The target is a transcriptional repressor from Hymenobacter.

Target sequence: MASPDRISQTLTHHKLRHTPVRRAVLQVLSSSPFALSGHEVEQQISSEVDRITLYRTLKTFEESGLIHRVIDTSDTVRYAACSIECSVQAHFDNHVHFKCTNCQHIYCLNQVAIPAVALPPGFEADTRDYLLAGVCRECKE

Starting binder sequence: DPVLDRLARRFQETLAQFPEAAARFARLEAQLAAAQGAGGSPDNEARIRELRRKLRRTRHRMEAHITQMGDLLWNRRPHLDKQAEAANQ

Structure prediction before any mutation:
Amino acid sequence: MASPDRISQTLTHHKLRHTPVRRAVLQVLSSSPFALSGHEVEQQISSEVDRITLYRTLKTFEESGLIHRVIDTSDTVRYAACSIECSVQAHFDNHVHFKCTNCQHIYCLNQVAIPAVALPPGFEADTRDYLLAGVCRECKE
Amino acid sequence: DPVLDRLARRFQETLAQFPEAAARFARLEAQLAAAQGAGGSPDNEARIRELRRKLRRTRHRMEAHITQMGDLLWNRRPHLDKQAEAANQ
Repeated sequence: MASPDRISQTLTHHKLRHTPVRRAVLQVLSSSPFALSGHEVEQQISSEVDRITLYRTLKTFEESGLIHRVIDTSDTVRYAACSIECSVQAHFDNHVHFKCTNCQHIYCLNQVAIPAVALPPGFEADTRDYLLAGVCRECKE
Repeated sequence: DPVLDRLARRFQETLAQFPEAAARFARLEAQLAAAQGAGGSPDNEARIRELRRKLRRTRHRMEAHITQMGDLLWNRRPHLDKQAEAANQ
């Protein structure tokens, strides 16, 4: 769980002004065990936040490398807080994601590295995404 | 508006999945109530635990459908709000 001091350090590291909305959004995303949609973030923070402000906050966080989109087959955009290894220049998602086919949550399995893949000559990957699907621990229990 | 028409169709498709999950939840609730009334054999206690697991899983599926409908409505709102802002400038 990210402490209030860690939230402040993360915002400063990414050169973002500290506002109550930015702190609240980052706290929610950092505390979540799975990626959240804009709707889910809105539900977990104060109802006093304007939706346009929330949209802009999420976009700013993504552009600065603070959060990343989690790729899946749905039309819904979901975000997860990045580890310290994510940066604007790197855009490097180095862990496995797991989508639960029952509850539809997408977990970031931060301690599960993406397997190495040897590419044929002449192919260079700019991004790597590794998504597994199944039933998560919470839905099995 | 073609964008809104597509969102409305996706909403209806998601909504249609909810009654099936709700019907399954109701059947599992009835089965649990019957098992709880039948008394305490080891086989019956195992059945109760299994029914509770199935109810939890079905509840999570229902919650996911509700969230999906909320996501579709949320995505529609910001699009409309942005169009309203552009019209005022």

All structures and binding outcomes described here are computed predictions, and none has been measured.

What does the substitution D71T do, in the binder's second helix? The modelled interaction gets weaker than that of the starting design, which stays the reference. Aspartate hydrogen-bonds to target S37 and rests against H39 and T76. Threonine keeps the bond and the T76 contact but leaves H39, while binder Q68 gains a hydrogen bond to T76. These contacts do not clearly explain the loss, though threonine, which branches close to the backbone, may sit less well in the helix.

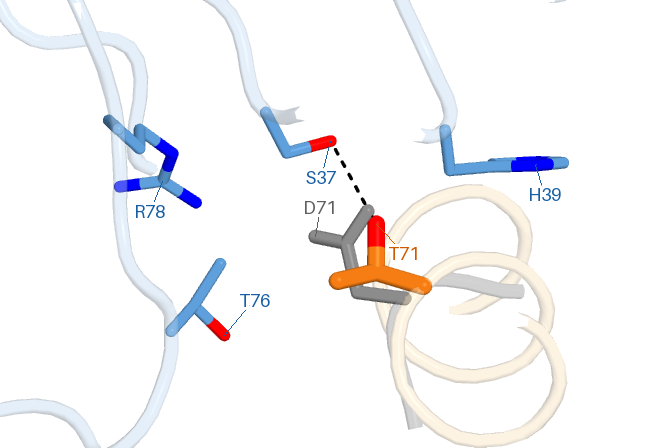
D71T near target S37, H39 and T76, with the old side chain in gray, the new one in orange and target residues in blue. Dashes in these pictures mark polar contacts in a single prediction; the text follows the consensus of the predictions, so the two can differ.

What happens with R77G, further along the same helix? The modelled interaction stays about the same, and the reference is kept. The binder's arginine lies against target R51, bringing like charges together. Glycine removes that pairing and makes a backbone hydrogen bond to target Y55, to which binder D81 now also bonds. The gains may be offset by the lost contact and by glycine's flexibility.

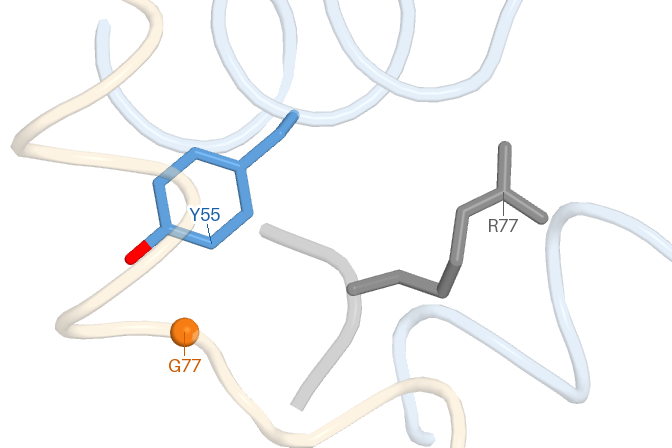
R77G beside target Y55, with the old binder laid onto the new pose.

How does the binder respond to D71L? The modelled interaction gets much weaker, with no reliable placement on the target, so the substitution is dropped. Leucine has roughly the shape of aspartate, but its side chain cannot hydrogen-bond to target S37. The position probably needs a polar group.

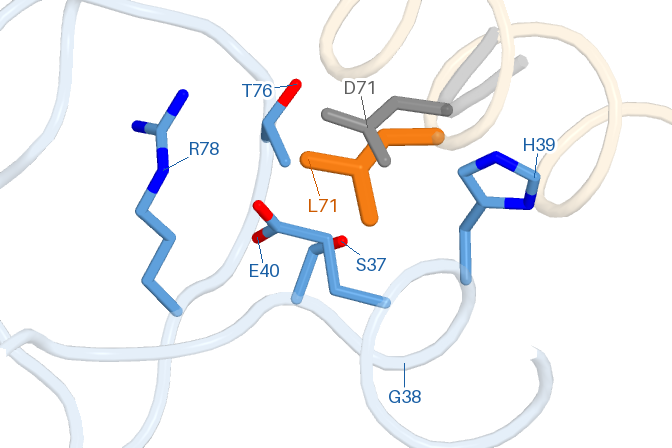
D71L near target S37, H39 and T76, with the variant laid onto the earlier design's pose.

What comes of Q68K, also in the second helix? The modelled interaction is essentially unchanged, and the reference stands. Glutamine only grazes target Q104, whereas lysine forms a hydrogen bond to target T76. An added bond need not bring a net gain, perhaps because a flexible polar side chain gives up both motion and contact with water to make it.

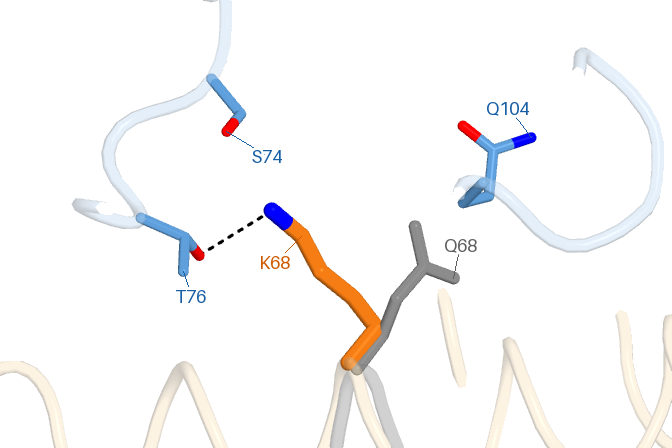
Q68K with target S74, T76 and Q104.

What is the effect of A64L, one helical turn earlier? The modelled interaction becomes far weaker, and alanine is retained. Its methyl group sits against target C103 and Q104, where a loop runs into a strand. With leucine, the prediction no longer settles on a bound arrangement. The likely reason is that the helix passes too close to the target here to admit a larger side chain.

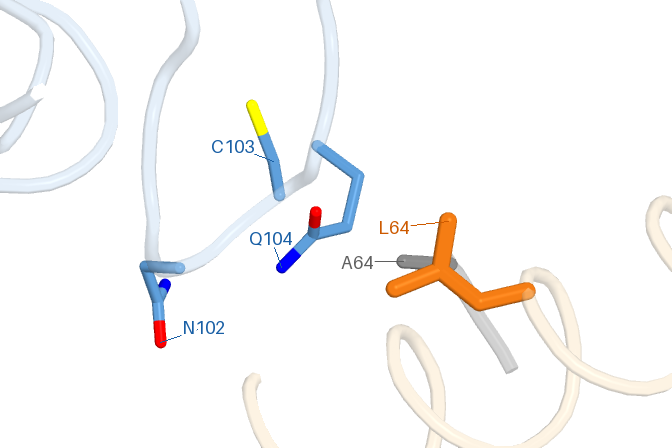
A64L beside target N102, C103 and Q104.

How do R61E, G70N and P78K fare together? The modelled interaction gets weaker, the binder's placement becomes uncertain, and none of them is kept. In the reference, binder R61 hydrogen-bonds to target N102, G70 lightly brushes target H39, and P78 rests on target Y55. The substitutions reverse a charge, add a side chain where there was none and replace a compact ring with a long, charged chain. Any of these could contribute, and the trial cannot separate them.

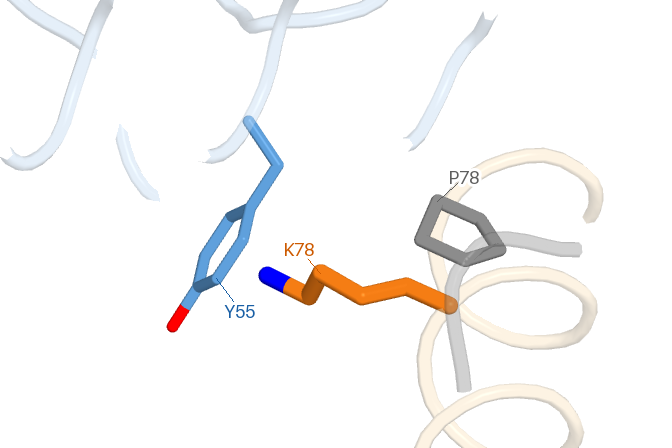
P78K beside target Y55.

What does G70I do on its own? The modelled interaction weakens sharply, leaving no dependable bound structure, and the reference is unchanged. The binder's glycine makes only faint contact with H39, near the start of a target helix. That might look like room to fill, but the result suggests a tight gap that isoleucine's branched side chain cannot enter.

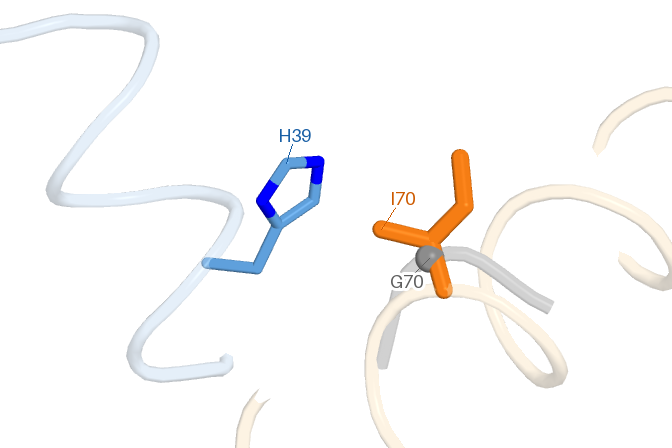
G70I beside target H39.

What follows from combining R57I, A64Q and G70H? The modelled interaction is much weaker, the binder finds no well-defined position, and the set is discarded. Binder R57 had touched target N102 and V135, with a backbone hydrogen bond to N102. The other substitutions add bulk opposite target C103 and Q104 and beside target H39. Crowding would fit the single substitutions at binder positions 64 and 70, although the blame cannot be assigned here.

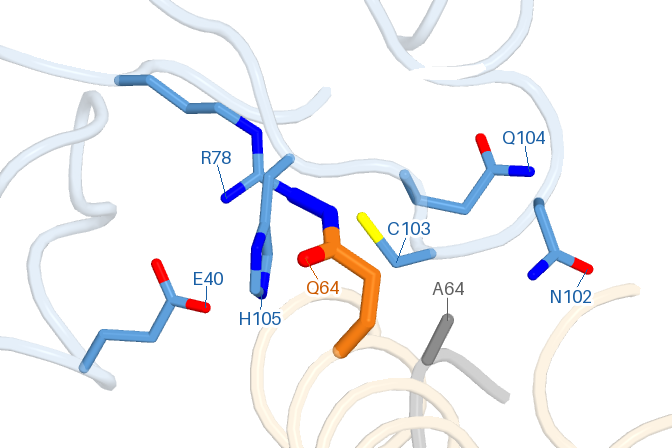
A64Q with target residues including N102, C103 and Q104.

What about P19N, H60R and K82F together? The modelled interaction gets stronger, and this design becomes the reference. Binder position 19, in the first helix, and position 82, in the second, make no lasting target contact before or after. At position 60, histidine lies against target E138 and C139, and the longer arginine keeps both while reaching C103 as well. Binder R56 also trades its contact with target E141 for a hydrogen bond to the backbone of E138.

Arginine's reach and its positive charge near a glutamate offer a plausible explanation, but this trial alone cannot credit any one substitution.

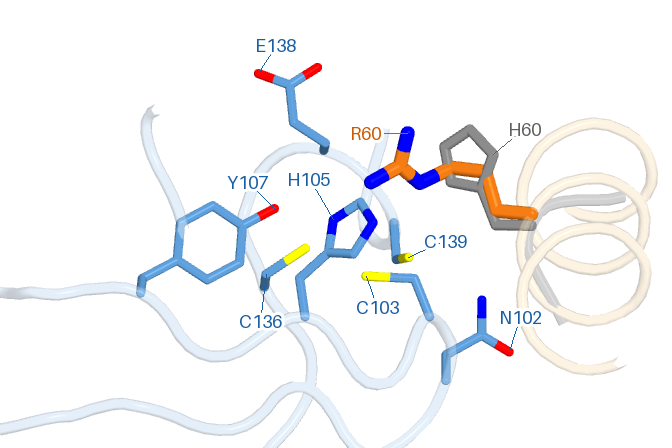
H60R with target residues including C103, E138 and C139.

Where does D71N lead? The modelled interaction strengthens, and asparagine is carried into the reference. The aspartate it replaces hydrogen-bonds to target S37 but also lies close to the negative charge of target E40. Asparagine keeps the S37 bond and the T76 contact, though not the one with H39. Elsewhere, binder Q68 bonds to target T76, and binder R77 is no longer close to the charge of target R51.

Relief of repulsion from E40 is a likely benefit. Threonine is also neutral and also bonds to S37, yet it weakened the modelled interaction of the starting design, so keeping aspartate's shape seems to matter too.

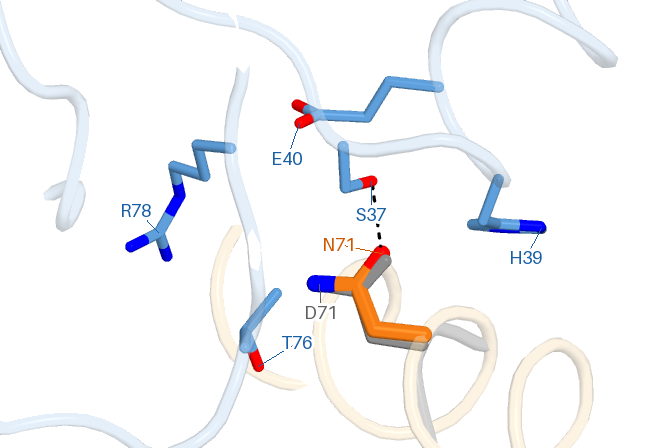
D71N with target S37, H39, E40 and T76.

What do R10M, A64Y and R77F do as a set? The modelled interaction gets far weaker, and the reference is retained. In the binder's first helix, methionine gives up the salt bridge that R10 makes with target D75 and hardly reaches that residue. Tyrosine still contacts target C103 and Q104, as alanine does. Phenylalanine loses the slight contact of R77 with target R51, while binder R53 picks up target K140. The missing salt bridge and the bulk at position 64 are both plausible causes, with neither tested alone in this trial.

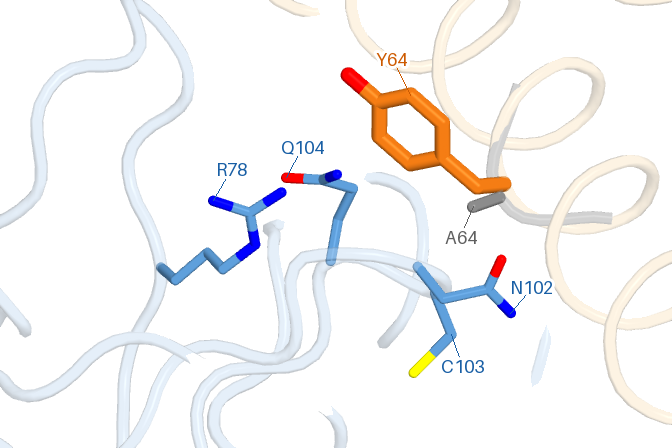
A64Y beside target N102, C103 and Q104.

How does R60Q compare with the reference? The modelled interaction is weaker, so arginine stays. Binder R60 spans target C103, E138 and C139, whereas the shorter, neutral glutamine touches only C139. This single substitution shows that the position matters to the prediction, probably through arginine's length and perhaps its charge.

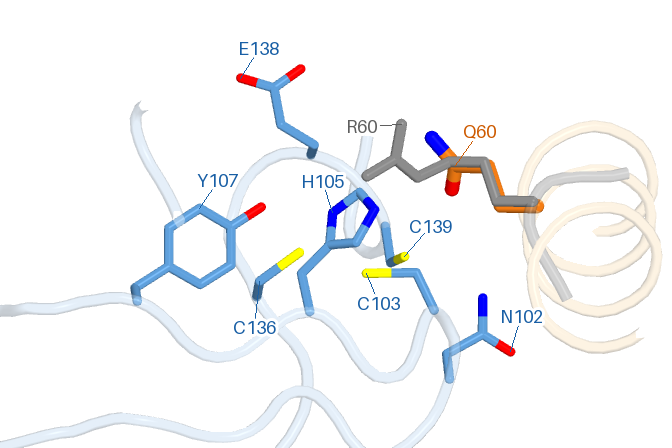
R60Q with target residues including C103, E138 and C139.

What results from R6N, A64W and W74E? The modelled interaction becomes much weaker, with no trustworthy bound arrangement, and all are set aside. In the reference, binder R6 forms a salt bridge with target D75. Binder W74 lies across target G38, H39, R51, L54 and Y55 and hydrogen-bonds to E42. Glutamate can replace neither that broad ring surface nor its hydrogen-bond donor, and it would put a negative charge near E42. With the R6 charge also gone and a large ring at position 64, there are several possible causes.

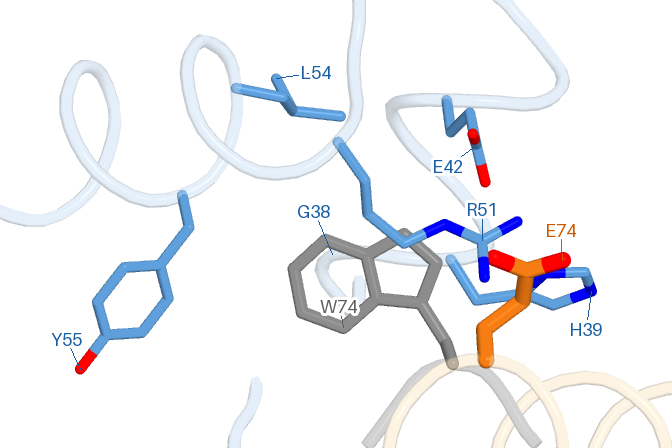
W74E with target G38, H39, E42, R51, L54 and Y55, the variant laid onto the earlier design's pose.

How does the combination of R60H, T67S and R77G turn out? The modelled interaction weakens, and the reference holds. Histidine keeps target E138 and C139 but loses C103. Serine hydrogen-bonds to target E40, which threonine simply leans against, and glycine gives up the light touch of binder R77 on target R51. Shorter reach at position 60 would agree with the R60Q result, though the other substitutions may share responsibility.

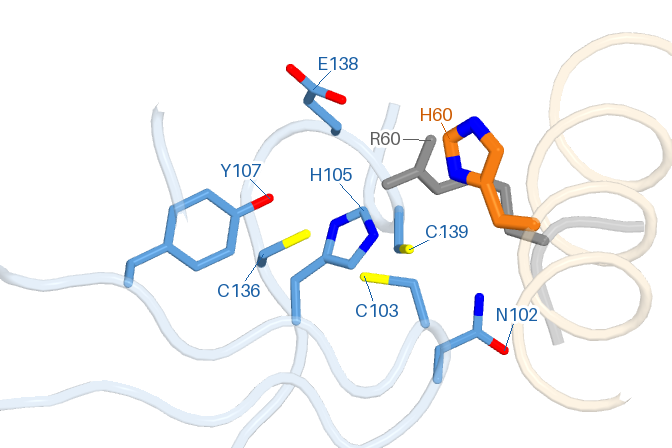
R60H with target residues including C103, E138 and C139.

What does P78L do, toward the end of the second helix? The modelled interaction gets stronger, making this variant the reference. Proline had no persistent target contact in the preceding reference, while leucine nestles against R51, I52 and Y55 on a target helix. Binder F82 now meets target I52 and Y55, and binder D81 forms a salt bridge with target R51. In exchange, binder W74 loses contact with target L54 and Y55.

Leucine's nonpolar side chain suits the isoleucine and the tyrosine ring. Removing proline, which disrupts helical hydrogen bonding, may also help the following residues line up with the target.

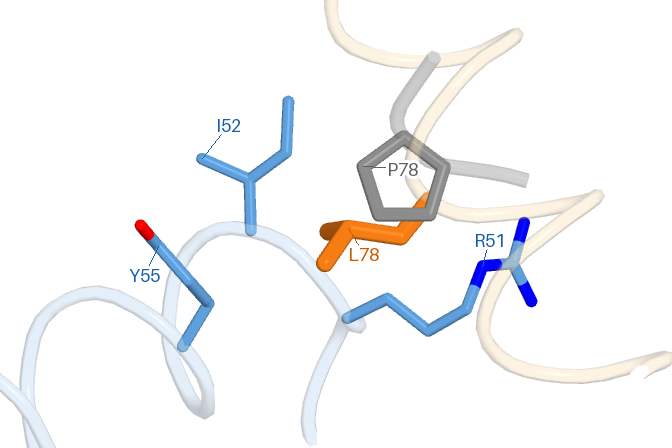
P78L against target R51, I52 and Y55.

What changes with R53Y, L78Q and F82I? The modelled interaction gets weaker, and the substitutions are not kept. Tyrosine preserves the contact of binder R53 with target E141 and adds K140. Glutamine at position 78 holds on to target Y55 alone, and isoleucine at 82 loses phenylalanine's contacts with target I52 and Y55. Binder D81 also leaves target I52, and binder E85 loses its salt bridge with target R56. The loosening of this end of the helix probably outweighs the added contact, though the individual effects are unresolved.

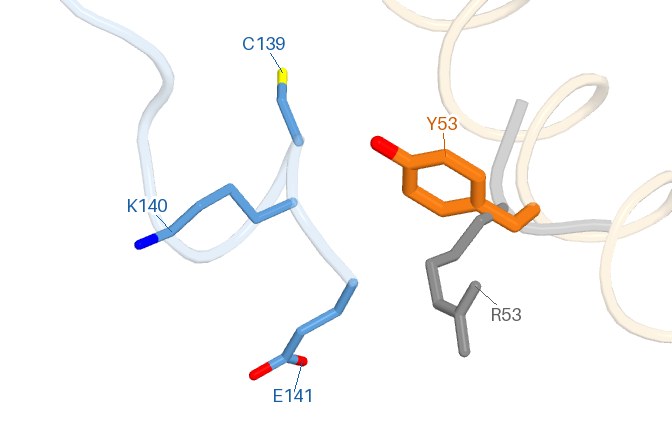
R53Y with target C139, K140 and E141.

The best design overall carries P19N, H60R, D71N, P78L and K82F. Its modelled interaction is far stronger than that of the starting design, and its interface is predicted with confidence.

Final binder sequence: DPVLDRLARRFQETLAQFNEAAARFARLEAQLAAAQGAGGSPDNEARIRELRRKLRRTRRRMEAHITQMGNLLWNRRLHLDFQAEAANQ

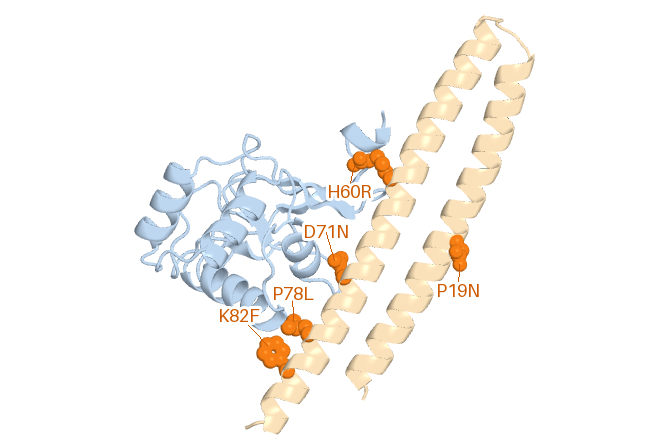
The whole final complex, with the target in pale blue, the binder in pale orange and the side chains that differ from the start as orange spheres.

Against this target, the predictions favor a long binder helix with distinct chemistry along its length. Single substitutions support arginine at binder position 60, reaching target C103, E138 and C139; asparagine at 71, bonding to target S37 without a negative charge near E40; and leucine at 78, covering target R51, I52 and Y55.

Other features appear in the predicted interface but were not tested alone. Binder W74 lies against target G38, H39 and R51 and bonds to E42, while binder F82 extends the nonpolar contact with target I52 and Y55. Salt bridges join binder R10 to target D75, binder D81 to target R51, and binder E85 to target R56.

The predictions also favor keeping binder A64 and G70 small, since every design that enlarged either had a weaker modelled interaction. They disfavor threonine or leucine at binder position 71 and glutamine at 60. Binder positions 68 and 77 appear more tolerant, and the new hydrogen bonds made by substituting them bring no clear predicted gain.